# Antibody substitutions at the strand face of a Nitrospirota iron-sulfur cluster assembly accessory protein

A phenylalanine on one of the target's strands offered the antibody both an aromatic ring to pack against and a backbone to pair with. Around it lay further strands, a helix and glycine-rich loops. The target was an iron-sulfur cluster assembly accessory protein from Nitrospirota, possibly a single domain of it, and the binder was an antibody Fv. All structures and outcomes here were computed by structure prediction, and none was measured in an assay.

Target sequence: MDATTTYPVVLTGNAIKEVKRIMSDNKIAGGGLRIGVTGGGCAGFTYTLNFDNEVRSDDQTYEVEGIKVIIDMKSALYLHGTTVDYTSGLTGGGFRFINPQAKGSCGCGSSFTA

Starting Fv: VH: EVQLQQSGPELVKPGASVKISCKASGYTFIYYDMHWVKQSHGKSLEWVGYTALLVVQAGYNQKFKSKATLTLDNSSRTAYMELRSLTSEDSAVYYCVRGLNYLISSGKFYWGQGTTLTVSS VL: DIKMTQSPSSMYASLGERVTITCKASQGISSELSWFQQKPGKSPKTLIYRASKLNDGVPSRFSGSGSGQDYSLTISSLEYEDMGIYYCLQYDSLPYTFGAGTKLELK

Folding the sequences together gives this model.
């Protein structure tokens, strides 16, 4: 029976490409990408994204095209179904979180209420 | 060497708006968030909010949400804070602060020199 | 909002004396705490980050300790240049919040 990796967070092709570029440009070996949320934004939660290889006992981990993704258990709950995209262009480059659970935005586009 | 060079002091009338700038150099601008802090009467410190480029997001202290607008311009490596509908209670020194590095775990905050805002009739 | 209670509000100390300043958070902040120093008319300078890590260029007489809700800044042997106001800052959650400051004056 093959183990099916369930991805609480989906990285788009553009996001994967940009993560790899940043890791290469900054010589980050191993491809550890921590994705999470923190409380206290104007709509309750704020997205986080860090390059880190340290895995803790309550982390979920999975691999996407050579990138090790690390999400703590609490963050996984709030991020379930989220797509992380990267866009460059008219407004400048950056990672964006598209979260179908988000019930309200405070106008910044990155905070949400679950 | 990290440098945060803020725009000069402002003397403005009540009801006006002001835009304070913070030009950064000596580090990779997009990998750090930028914060703004109000210091009243030389002591009391309040966090106004932050902006970030690597993850496109911003957050505001609820006290300042109707007062301040924070922006970043990557091409000029400059952060801006616009304060609107000014009153005498907005008179303070405002600092830009280079915050968290998104590439590594870091909390090595670096403070700009400050911009004095005086709101007076 | 996390309230930071800093003590003492002011103190006098002699050269060479060991000085300790404390901050208590209203909830656990997971060591996401910074100490900074501000001299009159100057911008703040970060001394400590992550509760215990010394910032670049900061003399080794400065140290930080603590966890959970309770944190301390220690100057092991006070020097003339250490005069000023010391603040703690929690950055565990938004909004970031500050202690009220400790004014350190030389006897």
């Amino acid at each position: 029976m093959d183990a099916t990796t369930t991805y609480p967070v989906v990285l788009t092709g553009n996001a994967i490409k940009e993560v790899k570029r940043i890791m290469s440009d900054n010589k980050i070996a191993g491809g550890g990408l921590r994705i999470g949320v923190t409380g206290g934004g104007c709509a309750g939660f704020t997205y986080t994204l860090n390059f880190d290889n340290e895995v803790r006992s309550d982390d979920q981990t999975y691999e996407v095209e050579g990138i090790k993704v690390i999400i703590d258990m609490k963050s996984a709950l709030y991020l379930h179904g989220t797509t992380v995209d990267y866009t460059s262009g008219l407004t400048g480059g950056g990672f964006r979180f598209i979260n179908p659970q988000a019930k309200g935005s405070c106008g910044c586009g990155s905070s949400f209420t679950a | 060497e990290v440098q945060l060079q803020q725009s000069g002091p402002e003397l403005v009338k009540p009801g006006a708006s002001v835009k304070i700038s913070c030009k950064a150099s000596g580090y990779t601008f997009i990998y750090y968030d930028m914060h703004w802090v109000k210091q009243s009467h030389g002591k009391s410190l309040e966090w106004v909010g932050y902006t970030a480029l690597l993850v496109v997001q911003a957050g505001y202290n609820q006290k300042f949400k109707s007062k301040a607008t924070l922006t970043l311009d990557n091409s000029s490596r400059t952060a801006y804070m616009e304060l609107r509908s000014l009153t005498s209670e907005d008179s303070a020194v405002y600092y830009c602060v280079r915050g968290l590095n998104y590439l590594i775990s870091s909390g090595k905050f670096y403070w700009g020199q400050g911009t004095t805002l005086t709101v007076s009739s | 909002d996390i309230k930071m209670t800093q003590s003492p509000s002011s103190m006098y100390a002699s050269l060479g004396e060991r000085v300790t300043i404390t901050c208590k958070a209203s909830q656990g902040i997971s060591s996401e705490l910074s100490w900074f120093q501000q001299k009159p008319g100057k911008s703040p300078k970060t001394l400590i980050y992550r509760a215990s890590k010394l910032n670049d260029g900061v003399p080794s007489r400065f140290s930080g300790s603590g966890s959970g809700q309770d944190y301390s800044l220690t100057i092991s042997s006070l020097e003339y240049e250490d005069m000023g106001i010391y603040y703690c800052l929690q950055y565990d959650s938004l909004p970031y919040t500050f202690g009220a400051g400790t004014k350190l004056e030389l006897k």

Residues are numbered sequentially along each chain, without an antibody numbering scheme, and antibody residues are marked heavy or light. Each mutant was built on and compared with the parent, the best design up to that point.

## CDR-H1 and the center of CDR-H2

Heavy Y31H/L54F/Y102V was predicted to bind more weakly than the starting design. Heavy Y31 in CDR-H1 had packed against and hydrogen-bonded to N26 on the target helix, which the shorter histidine only grazed. In CDR-H3, heavy Y102 had paired backbone to backbone with target F51, whereas the valine's backbone bonded to target N50. Heavy F54 in CDR-H2 kept the leucine's packing and backbone bond with target F95 and also reached target I22 and L49. The losses may have outweighed that added packing, although the three effects could not be separated.

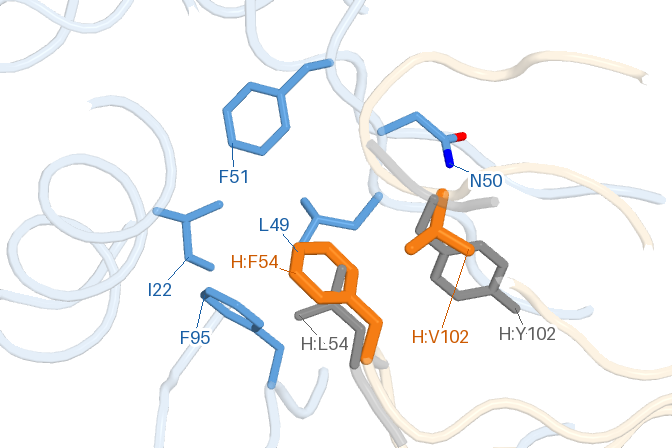
Heavy L54F and Y102V beside target I22, L49, N50, F51 and F95, with old side chains in gray, new ones in orange and target residues in blue. Here and below, any dashes link polar atoms that lie close in one sampled model; only those that persist from model to model count as bonds in the text.

With heavy Y31F/Q57S, predicted affinity fell sharply. The complex could not be modelled reliably, so only the parent's contacts offered an explanation. Phenylalanine lacks the hydroxyl that heavy Y31 could present to target N26. Heavy Q57 in CDR-H2 had hydrogen-bonded to the backbone of target Y47 and rested against target S110, a span probably too long for serine. Either loss could have contributed.

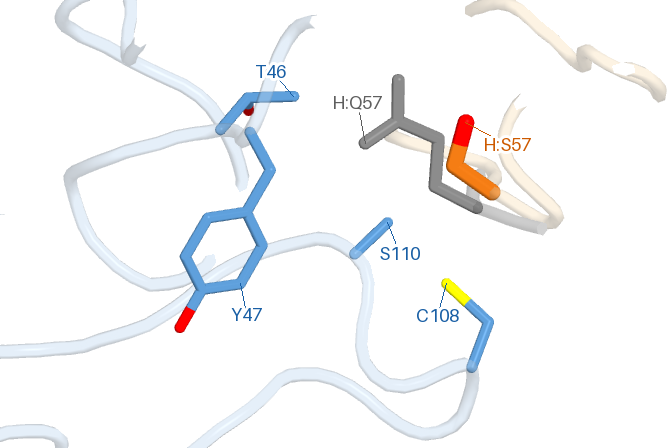
Heavy Q57S with target T46, Y47, C108 and S110.

Heavy V55D alone was predicted to destabilize the complex severely. The valine, in CDR-H2, had packed against target L49 and F97, and the mutant had no well-defined binding mode. Burying a carboxylate between leucine and phenylalanine means stripping away its water without supplying a polar partner, a likely reason for the penalty.

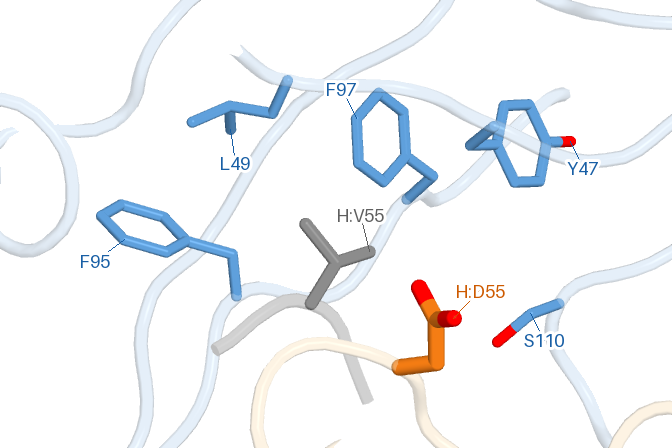
Heavy V55D, laid onto the parent's pose, with target Y47, L49, F95, F97 and S110.

## CDR-L3 and the heavy-chain contacts with strand and helix

Heavy L53M/I104V with light S93R was predicted to bind far more weakly. All three original residues had been peripheral: heavy L53 brushed target G93 and G94, heavy I104 brushed target F51, and light S93 in CDR-L3 lay at the edge of target G39. The mutant's placement was uncertain, and such faint contacts did not explain so large a change.

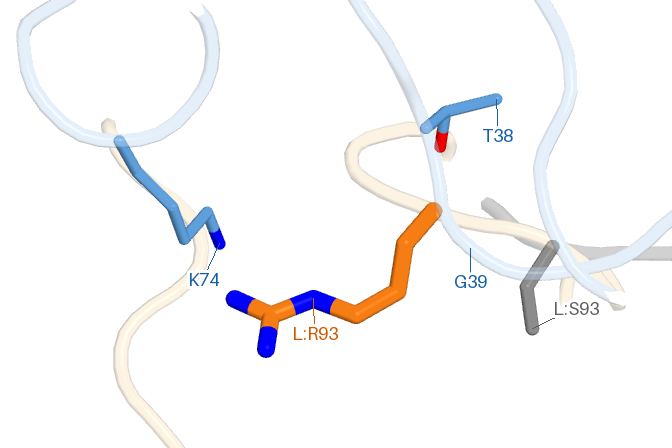
Light S93R with target T38, G39 and K74.

Predicted affinity dropped steeply for heavy V55T with light S93R/P95L. No dependable pose emerged. Threonine has nearly the shape of valine but would bring a hydroxyl to target L49 and F97, plausibly a milder version of the aspartate mismatch. However, the light-chain arginine was present again, and replacing light P95, which had no persistent target contact, might have reshaped CDR-L3.

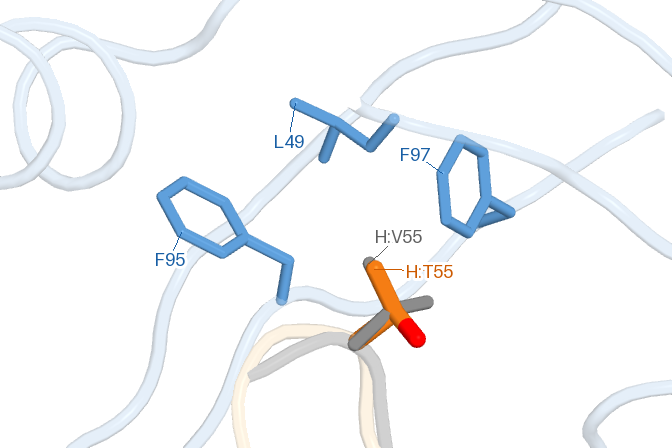
Heavy V55T with target L49, F95 and F97.

Heavy Y31H, now on its own, was predicted to weaken binding greatly. The antibody no longer settled into a clear position, suggesting that histidine could not replace the tyrosine's packing and hydrogen bond at target N26. The same substitution had cost less alongside heavy L54F/Y102V, so one or both of those may have partly compensated.

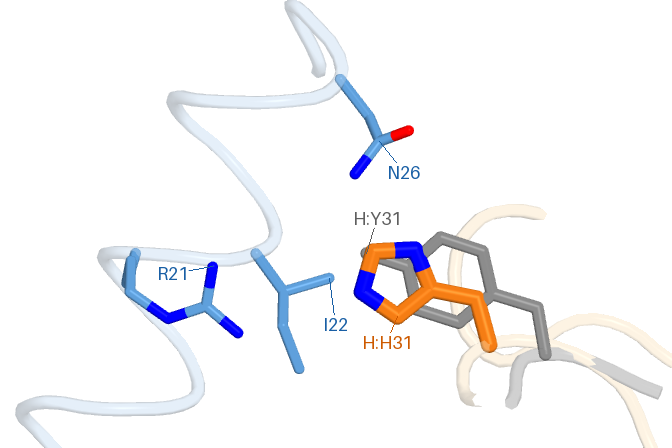
Heavy Y31H with target R21, I22 and N26.

Heavy L54F with light S93E raised predicted affinity, and this mutant became the parent. Heavy F54 again preserved the contacts with target F95 while extending to target I22 and L49. Its larger ring appeared to fill a hydrophobic space between helix and strands that leucine had only partly occupied. Light E93, like the serine, made only glancing contact with target G39. Elsewhere, heavy V56 lost its backbone hydrogen bond to target S110, and light L94 its packing on target G40. The ring offered the more visible explanation for the gain, but neither substitution was tested alone.

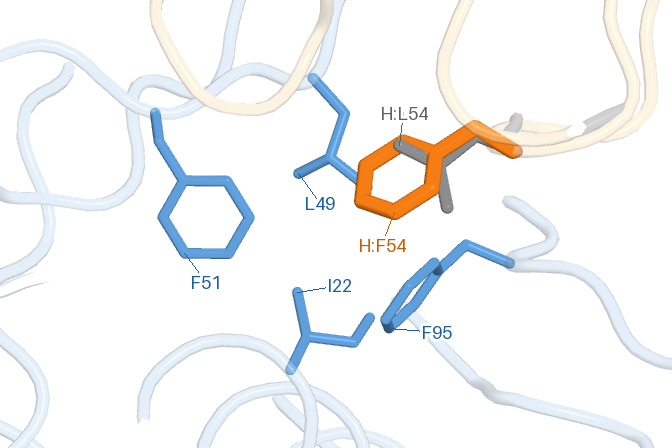
Heavy L54F with target I22, L49, F51 and F95.

## CDR-H3 and the flanking heavy-chain positions

Heavy L53Y/A58G/L103I was predicted to be strongly destabilizing. Heavy L103 in CDR-H3 had packed against target N26 and F51, while heavy L53 only skimmed target G93 and G94 and heavy A58 made no lasting contact. Isoleucine branches closer to the backbone than leucine and may have fitted less well. Without a trustworthy model of the mutant, the added bulk or flexibility in CDR-H2 remained equally possible causes.

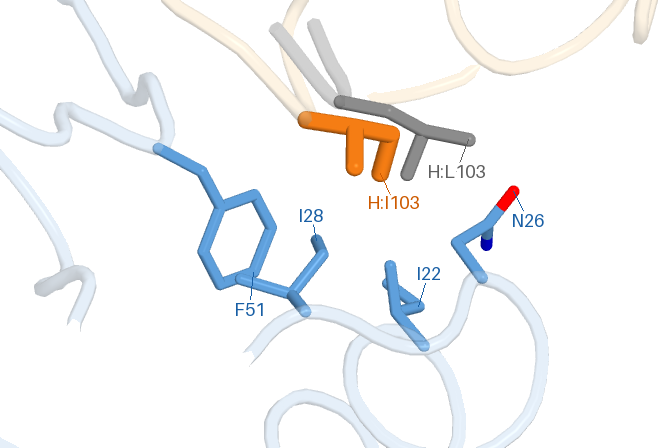
Heavy L103I with target I22, N26, I28 and F51.

Predicted affinity fell with heavy Y31E. The parent's tyrosine hydrogen-bonded to target N26, but the glutamate scarcely reached it. Together with the histidine result, this suggested that hydrogen-bonding capacity was insufficient without tyrosine's length and rigid ring to position it.

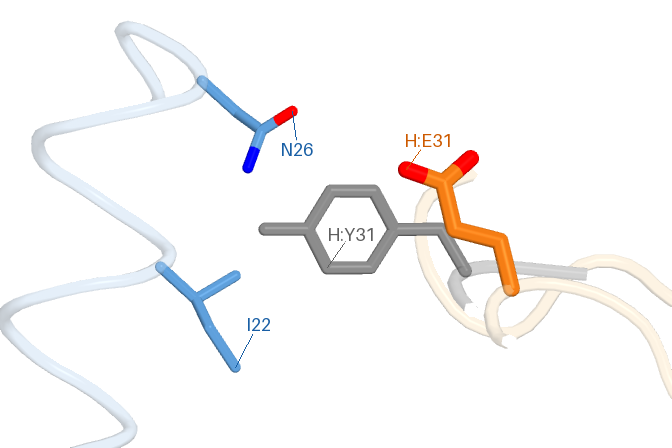
Heavy Y31E with target I22 and N26.

The single substitution heavy L103N caused a large fall in predicted affinity. Leucine's packing against target N26 and F51 gave way to an unresolved binding mode. Asparagine is similar in size and branching, so the likely problem was a polar amide where the target phenylalanine favored a nonpolar neighbor.

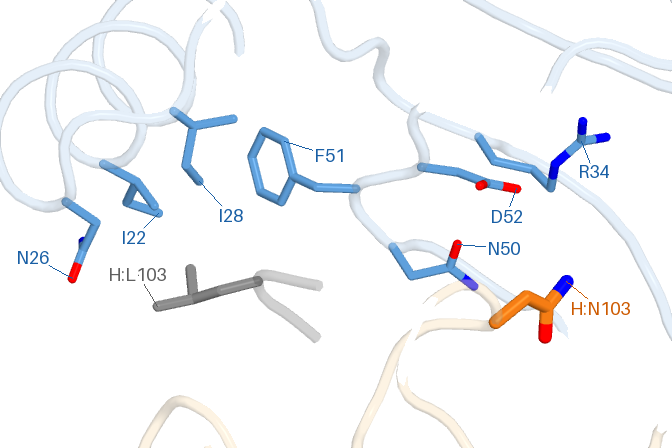
Heavy L103N, laid onto the parent's pose, with target I22, N26, I28, R34, N50, F51 and D52.

Heavy Y50L/L53N/S105D was predicted to bind much more weakly. The original contacts were all slight: heavy Y50 with target T46, heavy L53 with target G93 and G94, and heavy S105 with target N50 and F51. The mutant could not be placed with confidence, and these contacts did not identify a cause. The substitutions may have disturbed the shapes of CDR-H2 and CDR-H3.

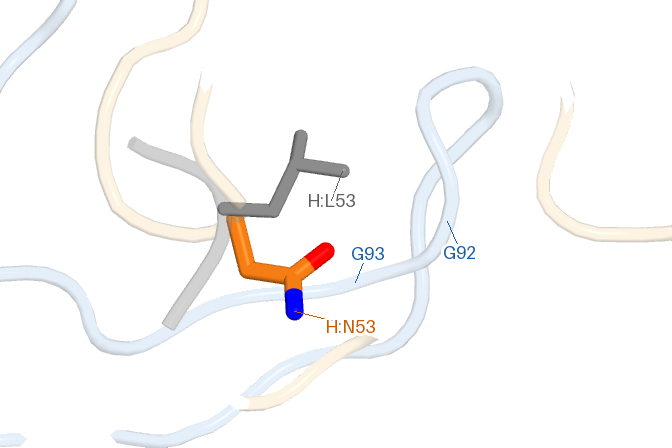
Heavy L53N with target G92 and G93.

Heavy S105G was predicted to stabilize the complex and was carried forward. The serine had lightly touched target N50 and F51, and the glycine retained only the touch on N50. Direct contacts therefore did not account for the gain. Glycine permits backbone angles that are unfavorable for other residues, and may have let CDR-H3 lie more easily along the target strand.

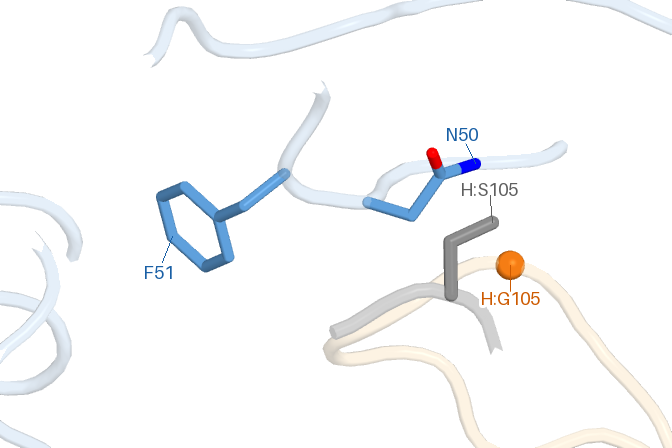
Heavy S105G with target N50 and F51.

For heavy Y50T/L53E, predicted affinity was far below the parent's. No reliable arrangement of the complex was found. Heavy Y50 had been at the margin of target T46, and heavy L53 at the margin of target G93, G94 and F95. These residues might support CDR-H2 itself, but since neither was ever substituted alone, their roles stayed unresolved.

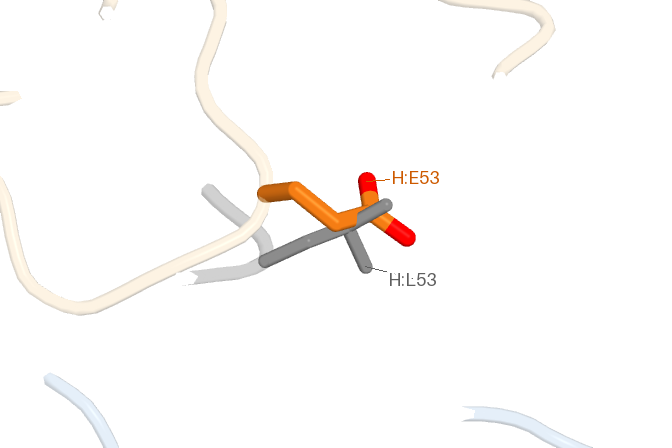
Heavy L53E, with no target residue close enough to be drawn.

## The strand face and the glycine-rich loop

Heavy V55I/A58S/G107M was predicted to bind more tightly and replaced the parent. Heavy I55 retained the packing on target L49 and F97 and added target T48, consistent with a hydrophobic site that had room for one more carbon. Heavy S58 gained a hydrogen bond from its backbone to target S110, while heavy M107, like the glycine before it, made no steady target contact.

CDR-H3 also adjusted. Backbone pairing with target F51, which had shifted to heavy L103 in the parent, passed to heavy Y102 and G105, and heavy L103 gained packing on target I28. The improvement could not be assigned to any one substitution.

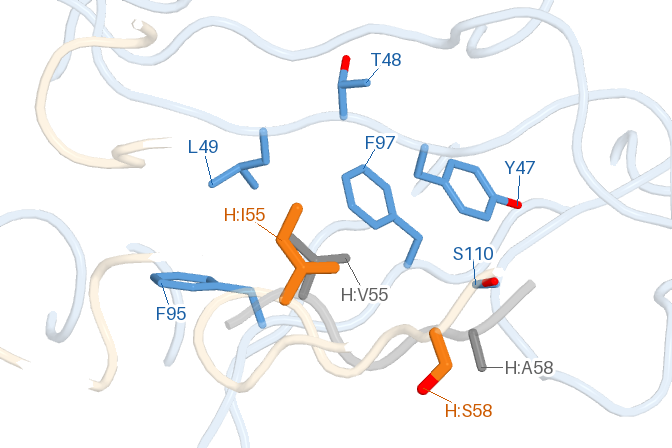
Heavy V55I and A58S with target Y47, T48, L49, F95, F97 and S110.

Heavy Q57R/L103Y lowered predicted affinity drastically. The glutamine had bonded to the backbone of target Y47 and packed on target S110, and the leucine had nestled among target N26, I28 and F51. Both replacements were larger, and arginine added a charge. Crowding at either site was plausible, but the mutant's pose was too uncertain to show it.

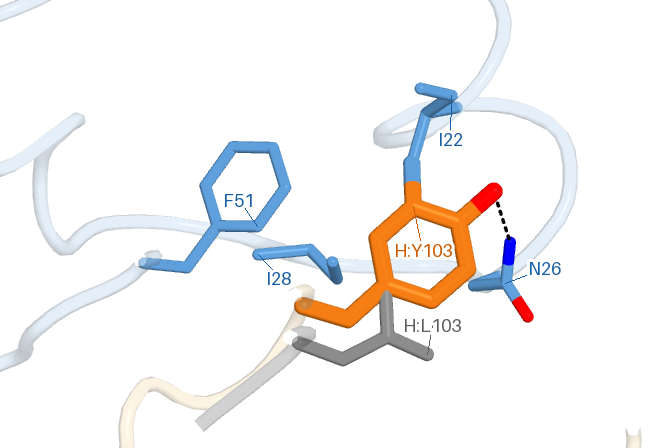
Heavy L103Y with target I22, N26, I28 and F51.

Light L94F left predicted affinity essentially unchanged, and the parent was retained. Both residues paired through their backbone with target G39 and packed on target G40 and T46. The phenylalanine exchanged a contact with target G41 for one with target T38, apparently an even trade on this glycine-rich surface.

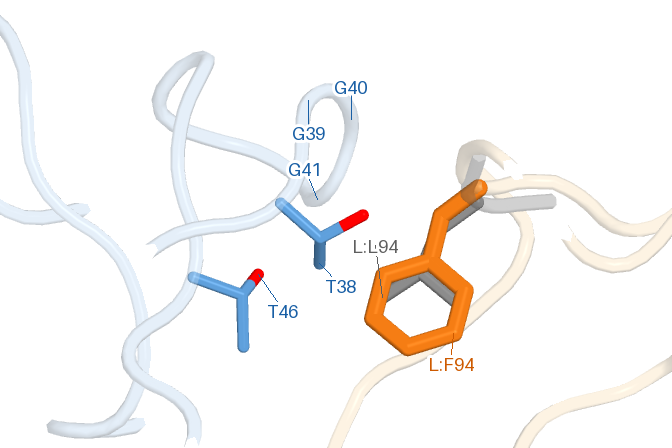
Light L94F with target T38, G39, G40, G41 and T46.

## The assembled interface

The best design carried heavy L54F/V55I/A58S/S105G/G107M and light S93E. It was predicted to bind far more tightly than the starting Fv, with a confidently modelled interface.

Final Fv: VH: EVQLQQSGPELVKPGASVKISCKASGYTFIYYDMHWVKQSHGKSLEWVGYTALFIVQSGYNQKFKSKATLTLDNSSRTAYMELRSLTSEDSAVYYCVRGLNYLIGSMKFYWGQGTTLTVSS VL: DIKMTQSPSSMYASLGERVTITCKASQGISSELSWFQQKPGKSPKTLIYRASKLNDGVPSRFSGSGSGQDYSLTISSLEYEDMGIYYCLQYDELPYTFGAGTKLELK

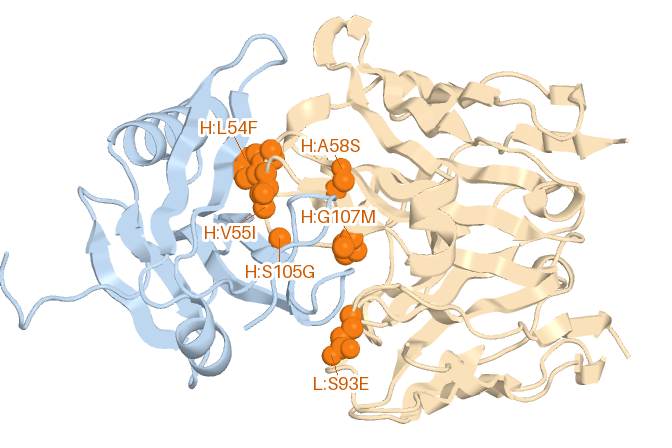
The whole final complex, with the target in pale blue, the antibody in pale orange and side chains that differ from the start as orange spheres.

## What the target asks of a binder

The predictions favored a hydrophobic center held in place by backbone pairing. In CDR-H2, the best design used an aromatic ring at heavy 54 against target I22, L49 and F95, and a branched aliphatic side chain at heavy 55 against target T48, L49 and F97. Heavy F54 and V56 paired with the backbone of target F95, while heavy Q57 and S58 bonded to target Y47 and S110, respectively.

Toward the helix, the predictions favored tyrosine at heavy 31 for target N26 and leucine at heavy 103 for target N26, I28 and F51. Glycine was preferred to serine at heavy 105, where it eventually joined heavy Y102 in pairing with target F51. In CDR-L3, light 94 accepted either leucine or phenylalanine while keeping its backbone bond to target G39. Light R50 remained near the like charge of target R56, a possible liability that was not tested.

The clearest substitutions to avoid, each predicted to weaken binding on its own, were aspartate at heavy 55, asparagine at heavy 103, and histidine or glutamate at heavy 31. Replacing heavy Y50, L53 or Q57, or placing arginine at light 93, also accompanied large predicted losses, but only in combination with other substitutions.